User: The target is a bacterial AMP-activated protein kinase glycogen-binding domain-containing protein.

Target sequence: MKKSDSNKKKSVEFRLQAEPGKNIFVAGTFNNWNPIKMKQTDKGGGLYTITFHLPPGSHEYKFVVDDDWQIDSKNPETVQNAFGSMNSIVTL

Starting nanobody, numbered sequentially along the chain: QVQLVESGGGSVQAGGSLRLSCAASGYTSSIRIMGWFRQAPGKEREGVAALNTRTGITYYADSVKGRFTVSLDNAKNTVYLQMNSLKPEDTALYYCAAARSPGGNPRLENSYNYWGQGTQVTVSA

The predicted pose of the binder on its target:
């Protein structure tokens, strides 16, 4: 990794397809696991998104769908936490 | 909003036992992890034990394994820390903490959303 790239935050868009009208959030290491609501962006088609500017490195997260905490099914990278549950991980 | 109130601290001689309690109130159905931290004078606060409220799986710091037991009474929304075979090194202010997320690292302070005020444990030689 080049030095300039390793020091710069990168734009990361999280995406989730779910039924329209659900309460959809993302939480992770980048927001101290405090859920932040995702915006429905496809005029009722059920696509929810949110964008963060995150520093280089690994970032763990989960989606919350109507109080159900789940991994990102579209991201094959996961890591196990100390209680044996899986988190999604994105590396920048 | 969740409130956490610890109790059960006190003074004991080395080799003794204490049981700490942490009563949770408010929106307690959101709590997925309950844990205990401690801070000795002049030291950083460290994780001691934690419990996943849905699965019952526990975590213990190496320094307390075999001596401390964390447990949960769901009906009372109360987590306990049974501390046996206490040592002077266990002297600290003990804090209860709770997290809404099952995904965080139960050993790390930044994974927890709610904190109690602490209860003092003093173990004399």
């Amino acid at each position: 990794m080049k030095k300039s790239d390793s020091n710069k935050k990168k734009s990361v868009e999280f995406r989730l397809q779910a039924e329209p009208g659900k309460n959809i959030f993302v939480a992770g290491t980048f927001n101290n696991w405090n859920p932040i609501k995702m915006k429905q962006t496809d005029k009722g088609g059920g696509l929810y998104t949110i964008t963060f500017h995150l520093p280089p490195g690994s970032h763990e997260y989960k989606f919350v769908v109507d109080d159900d905490w789940q991994i990102d099914s579209k991201n094959p990278e996961t890591v196990q936490n100390a209680f044996g549950s899986m988190n999604s991980i994105v590396t920048l | 909003q969740v409130q956490l109130v610890e109790s059960g601290g006190g003074s004991v001689q080395a080799g003794g036992s204490l049981r700490l309690s942490c009563a949770a109130s408010g929106y307690t159905s959101s709590i997925r992890i309950m844990g205990w931290f401690r801070q000795a004078p002049g030291k950083e606060r460290e994780g001691v034990a934690a419990l996943n409220t849905r699965t019952g799986i526990t975590y213990y710091a190496d320094s307390v394994k075999g001596r401390f037991t964390v447990s949960l009474d769901n009906a009372k929304n109360t987590v306990y820390l049974q501390m046996n075979s206490l040592k002077p090194e266990d002297t600290a202010l003990y804090y209860c903490a709770a997290a809404r997320s099952p995904g965080g690292n139960p050993r790390l302070e930044n994974s927890y959303n709610y904190w109690g005020q602490g209860t003092q444990v003093t173990v004399s030689a």

Advisor: Every structure and outcome here is inferred by computation, not measured.

User: What happens with L to Y at position 51 and G to N at position 103?

Advisor: This mutant ranks worse than the starting design. The binder's L51, in CDR2, only grazes target F83, while G103, in CDR3, makes a backbone hydrogen bond to target N87. The mutant cannot be placed reliably on the target. Adding a side chain at 103 may disturb that close backbone approach, though the tyrosine could also be responsible.

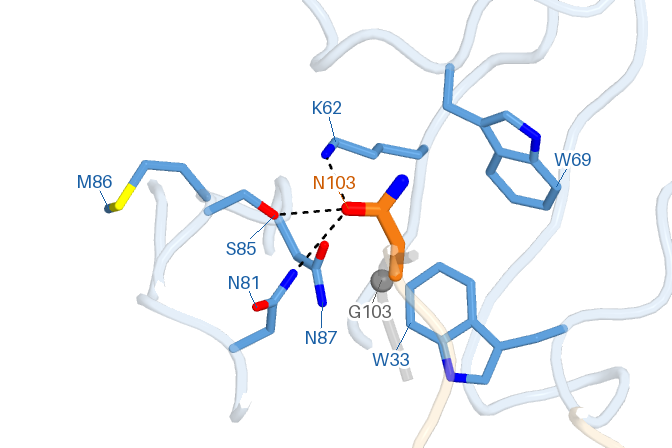
G to N at position 103 near target W69, N81 and N87, with the old side chain gray, the new one orange and target residues blue, as in all close-ups. These views use one predicted model apiece and draw its polar contacts as dashes; a bond that most other predictions lack is treated as absent in the text.

User: How about S to N at position 101 with P to K at position 106?

Advisor: The pair also ranks worse, with no dependable binding position. In CDR3, S101 nestles against target W33 and W69, and P106 rests on target A82 and F83. Asparagine may crowd the tryptophans, while lysine replaces a rigid, nonpolar ring with a flexible, charged chain.

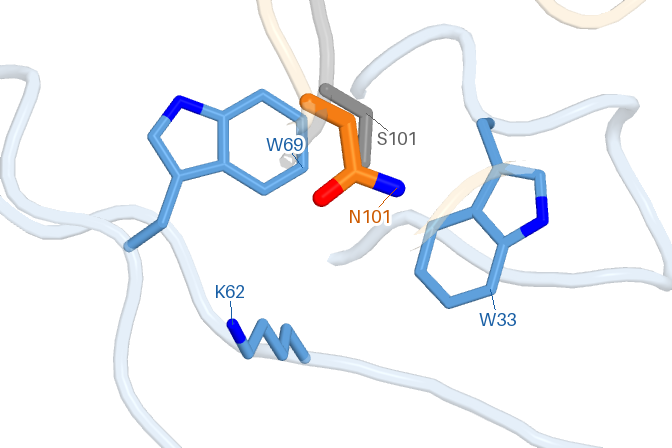
S to N at position 101, with target W33, K62 and W69.

User: And Y to W at position 59 with S to D at position 111?

Advisor: This one ranks far better and becomes the running best. In CDR3, the faint contact of S111 with target W33 becomes firmer packing with aspartate. In CDR2, Y59 lies against target F83, whereas W59 only brushes A82 and F83. The closer fit at W33 may help, but these modest shifts hardly explain so large a gain, and neither substitution is tested alone.

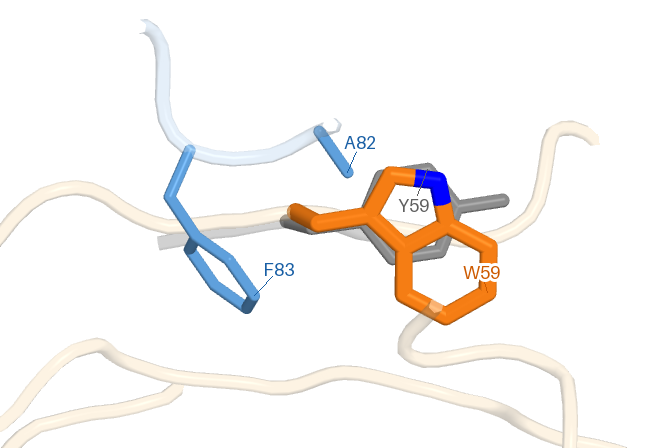
Y to W at position 59, beside target A82 and F83.

User: With W59 and D111 in place, what do A to L at position 50 and G to N at position 104 do?

Advisor: They rank far worse than the running best. The binder's A50, in CDR2, sits against target F83, and G104, in CDR3, lightly touches target W33 and F83. The mutant's placement is uncertain. Both substitutions enlarge very small residues, so lack of room is a plausible cause.

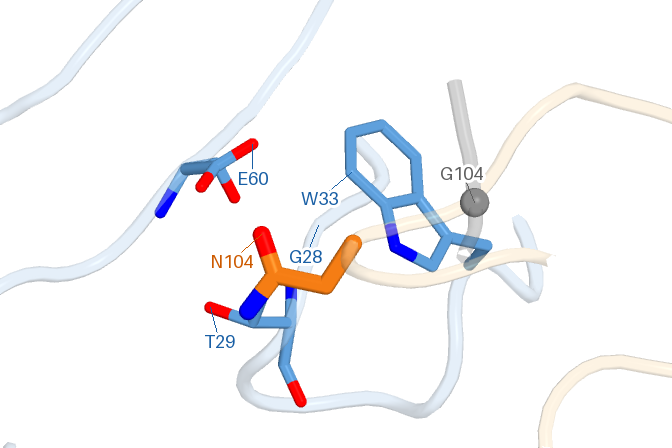
G to N at position 104, overlaid on the earlier design's pose, with target G28, T29, W33 and E60.

User: What about S to T at position 101 and G to E at position 104?

Advisor: Again the mutant ranks far worse, and no trustworthy complex emerges. Threonine keeps serine's hydroxyl but adds a methyl branch where the binder meets target W33 and W69. Glutamate puts bulk and charge where glycine just reaches target W33 and F83. Either might spoil the fit of CDR3.

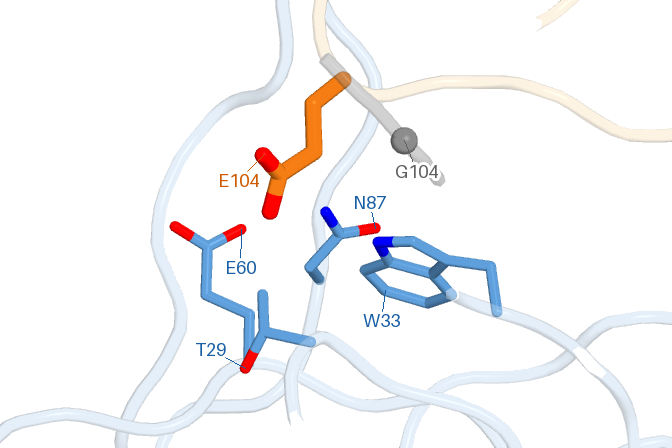
G to E at position 104, with target T29, W33, E60 and N87.

User: Suppose it is I to T at position 33 and R to A at position 100?

Advisor: The mutant ranks about the same, so the running best stays. In CDR1, the binder's T33 meets target F83 just as I33 does. In CDR3, R100 hydrogen bonds to target N34, while alanine gives up that bond and only skims target W69. The arginine's bond therefore seems dispensable, unless the two substitutions offset each other.

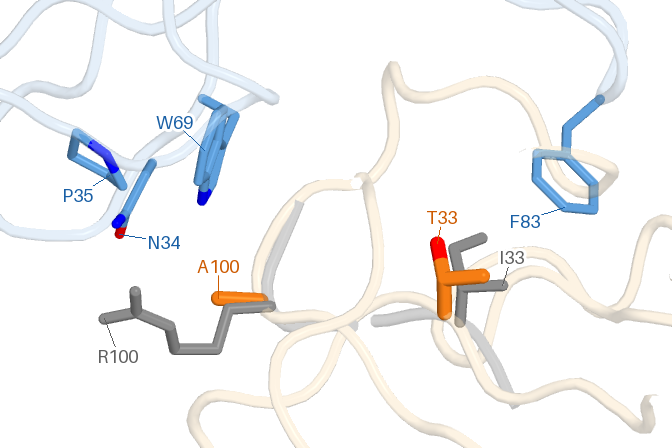
R to A at position 100 and I to T at position 33, with target N34, P35, W69 and F83.

User: How does I to F at position 33 fare with I to M at position 57?

Advisor: It ranks far worse. Both isoleucines, in CDR1 and CDR2, contact target F83, and so do their replacements. The binder's G103 even gains a backbone hydrogen bond to target N81. The contacts do not explain the drop, and they show that keeping a hydrophobic residue against F83 is no guarantee.

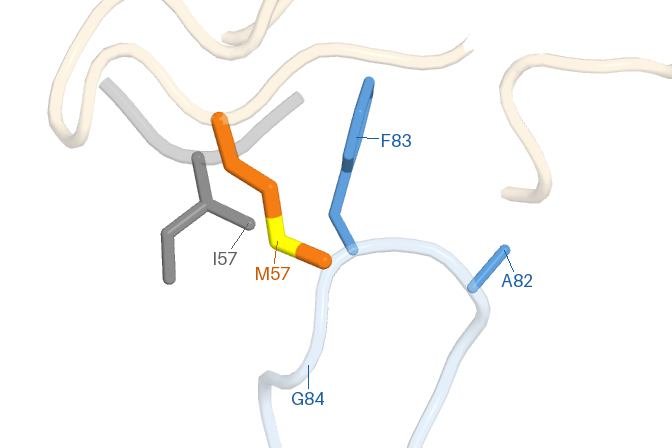
I to M at position 57, near target A82, F83 and G84.

User: What comes of P to Y at position 102 and G to M at position 104?

Advisor: The result ranks far worse, with no reliable arrangement of the two proteins. The binder's P102 fits against target K62 and W69, and its ring restrains the CDR3 backbone. Tyrosine removes that restraint and needs more space, as does methionine in place of the glycine near target W33 and F83.

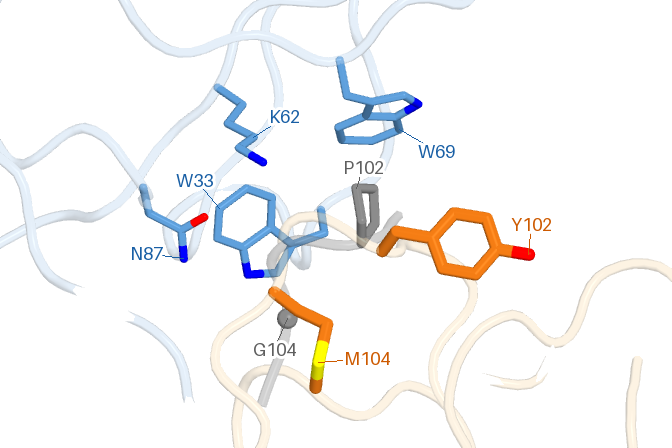
P to Y at position 102 and G to M at position 104, with target W33, K62, W69 and N87.

User: And S to T at position 101 with P to V at position 102?

Advisor: These rank far worse too, and the complex cannot be modelled with confidence. The original serine and proline together cover target W33, K62 and W69. Their replacements are similar in size, but both branch next to the backbone. G104 is intact here, which suggests that the 101–102 pair is sensitive in its own right.

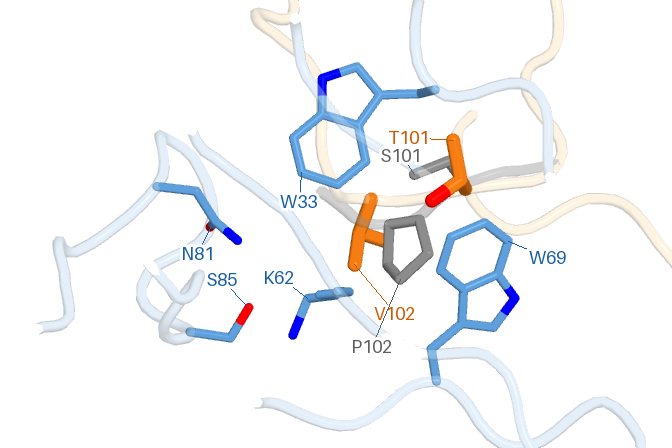
P to V at position 102 and S to T at position 101, overlaid on the earlier design's pose, with target W33, K62 and W69.

User: What about I to S at position 57 with S to D at position 101?

Advisor: That mutant ranks far worse and finds no convincing position. Serine removes most of the nonpolar surface that the binder's I57 offers target F83. Aspartate brings a charge to the spot against target W33 and W69, where shedding water could be costly.

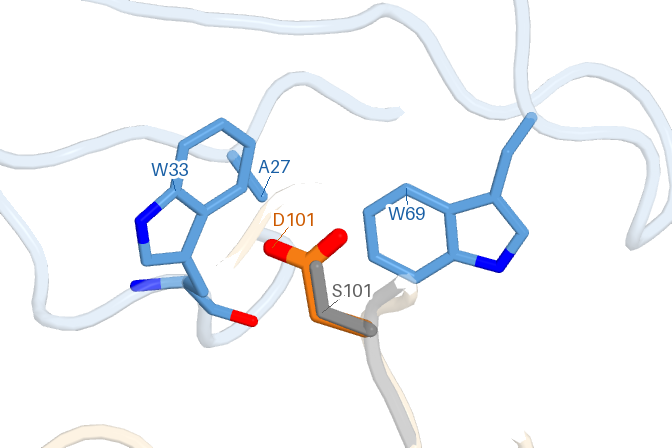
S to D at position 101, overlaid on the earlier design's pose, with target A27, W33 and W69.

User: How do L to D at position 51 and G to W at position 104 turn out?

Advisor: They rank far worse, leaving the binding geometry unresolved. Both original residues touch the target only lightly, L51 at F83 and G104 at W33 and F83. However, position 51 usually points into a nanobody's core, where a charge is unwelcome, and tryptophan is the largest possible replacement for glycine. Light contact need not mean freedom to substitute.

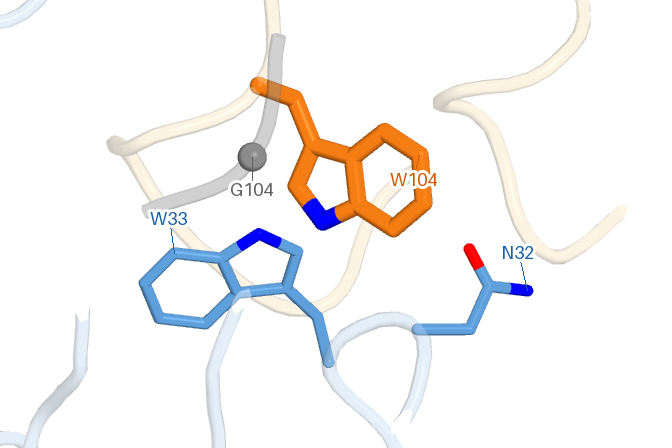
G to W at position 104, beside target N32 and W33.

User: What happens with I to M at position 33 and N to R at position 52?

Advisor: The combination ranks far worse. The binder's I33 and N52, from CDR1 and CDR2, both flank target F83, and the mutant has no dependable pose. Longer side chains, one of them charged, may fit poorly around that ring, though their effects cannot be separated.

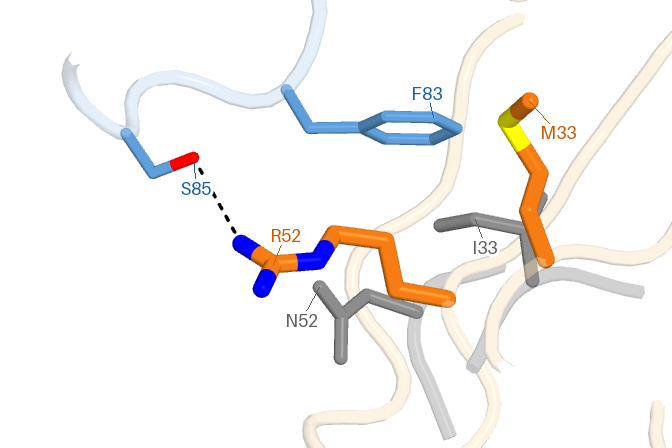
N to R at position 52 and I to M at position 33, with target F83 and S85.

User: And P to W at position 106 with N to I at position 113?

Advisor: This ranks far worse, again without a credible placement. In CDR3, P106 lies against target A82 and F83, and N113 hydrogen bonds to target N34. Isoleucine's side chain cannot make that bond, and tryptophan, like the earlier lysine, lacks proline's compact shape and backbone restraint. Either loss could matter.

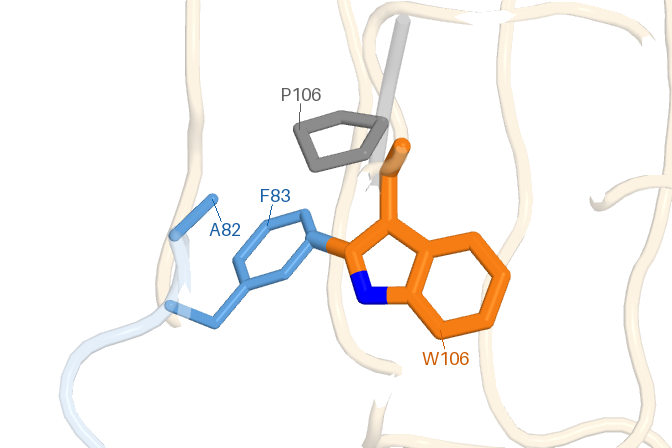
P to W at position 106, with target A82 and F83.

User: What do N to P at position 110 and D to Y at position 111 give?

Advisor: They give a mutant that ranks worse. In CDR3, P110 presses on target N32, which N110 only grazes, and Y111 keeps the aspartate's contact with target W33. Elsewhere, the binder's R100 loses its hydrogen bond to target N34. The earlier alanine mutant loses that bond without dropping, so altered loop shape or the missing aspartate may matter more.

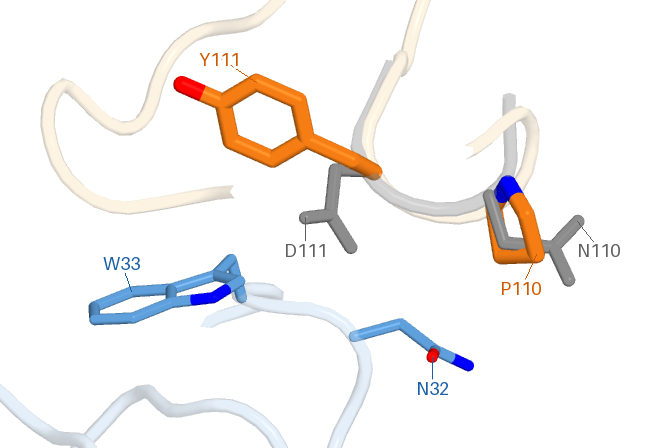
D to Y at position 111 and N to P at position 110, with target N32 and W33.

User: How about T to P at position 58 and N to D at position 105?

Advisor: The pair ranks better and is the new running best. In CDR2, T58 has no consistent target contact, and P58 only brushes target A82. In CDR3, neither N105 nor D105 holds a steady contact. Direct contacts do not account for the gain. Proline might stiffen CDR2, or the added charge might help, but both are conjecture.

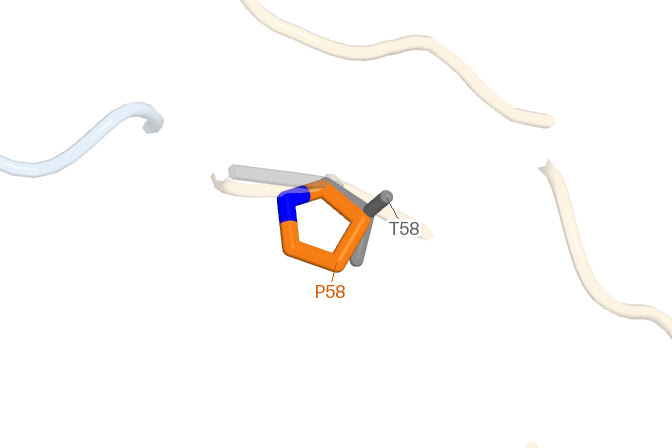
T to P at position 58, with no target residue close enough to be drawn.

User: Keeping P58 and D105, what about L to I at position 51 and N to H at position 113?

Advisor: It ranks about level with the running best and is not carried forward. Isoleucine preserves both the hydrophobic character of 51 and its slight contact with target F83. H113 hydrogen bonds to the backbone of target N32, replacing the bond from N113 to target N34, and the binder's W59 settles against F83. One polar contact appears able to stand in for another.

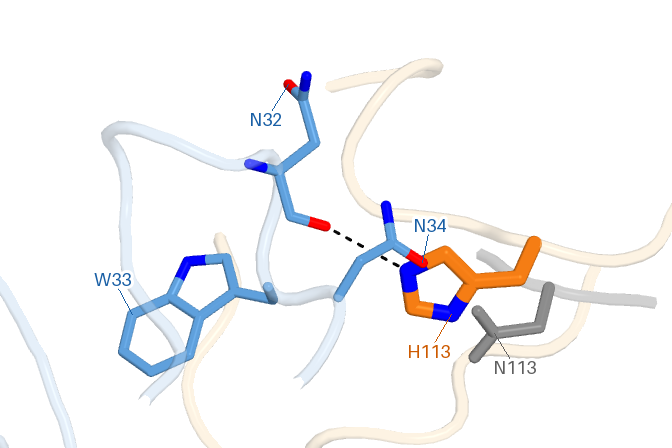
N to H at position 113, with target N32, W33 and N34.

User: What is the effect of I to Y at position 57 with R to I at position 100?

Advisor: This mutant ranks better and takes over as the running best. Y57 keeps the isoleucine's contact with target F83 and extends to G84. In the preceding best, R100 only skims target W69, whereas I100 lies against target P35, a good nonpolar partner. The binder's P102 loses a backbone hydrogen bond to target N81. The added packing plausibly outweighs that loss, though the credit cannot be divided.

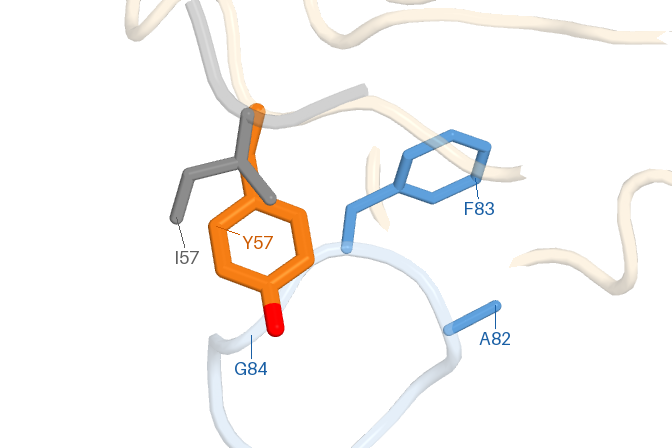
I to Y at position 57, with target A82, F83 and G84.

User: With Y57 and I100 included, how do G to V at position 103 and G to D at position 104 fare?

Advisor: They rank far worse, and the binder's position becomes uncertain. G103 supplies the backbone hydrogen bond to target N87, and G104 lightly meets target W33 and F83. Glycines permit tight turns and close approaches that valine and aspartate may not allow.

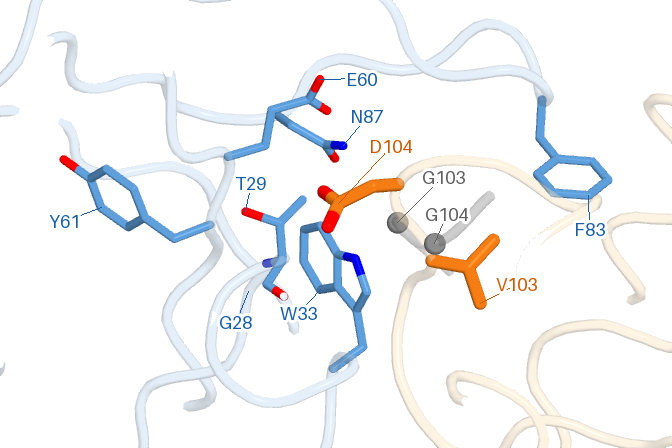
G to D at position 104 and G to V at position 103, overlaid on the earlier design's pose, with target W33, E60, F83 and N87.

User: Which design is best overall?

Advisor: It is the one carrying Y57, P58, W59, I100, D105 and D111. It ranks far better than the start, and its interface is predicted with confidence.

Its sequence is: QVQLVESGGGSVQAGGSLRLSCAASGYTSSIRIMGWFRQAPGKEREGVAALNTRTGYPWYADSVKGRFTVSLDNAKNTVYLQMNSLKPEDTALYYCAAAISPGGDPRLENDYNYWGQGTQVTVSA

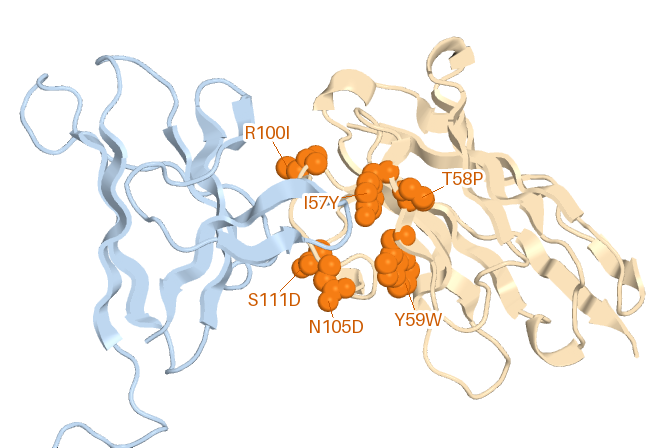
The whole final complex, with the target pale blue, the binder pale orange and side chains that differ from the start as orange spheres.

User: What does this target want from a binder?

Advisor: The predictions favor a close fit around target F83, supplied by the binder's I33, A50, N52, Y57, W59 and P106. The best design has aromatics at 57 and 59, a small residue at 50 and proline at 106. Threonine appears tolerable at 33, while mutants with longer side chains at 33, 50 or 52 rank far worse.

They also favor leaving CDR3 positions 101 to 104 alone: a small serine against target W33 and W69, proline against K62 and W69, and two glycines, the first bonding through its backbone to N87. Every mutant that alters this stretch ranks lower, although each carries two substitutions.

Around that core, the predictions favor a nonpolar residue at 100 against target P35, aspartate at 111 by target W33, and a hydrogen bonding side chain at 113 for target N34 or N32. P58 and D105 come with a gain that remains unexplained. Keep 51 aliphatic, and avoid adding bulk or charge where the binder's smallest residues meet the target's aromatic rings.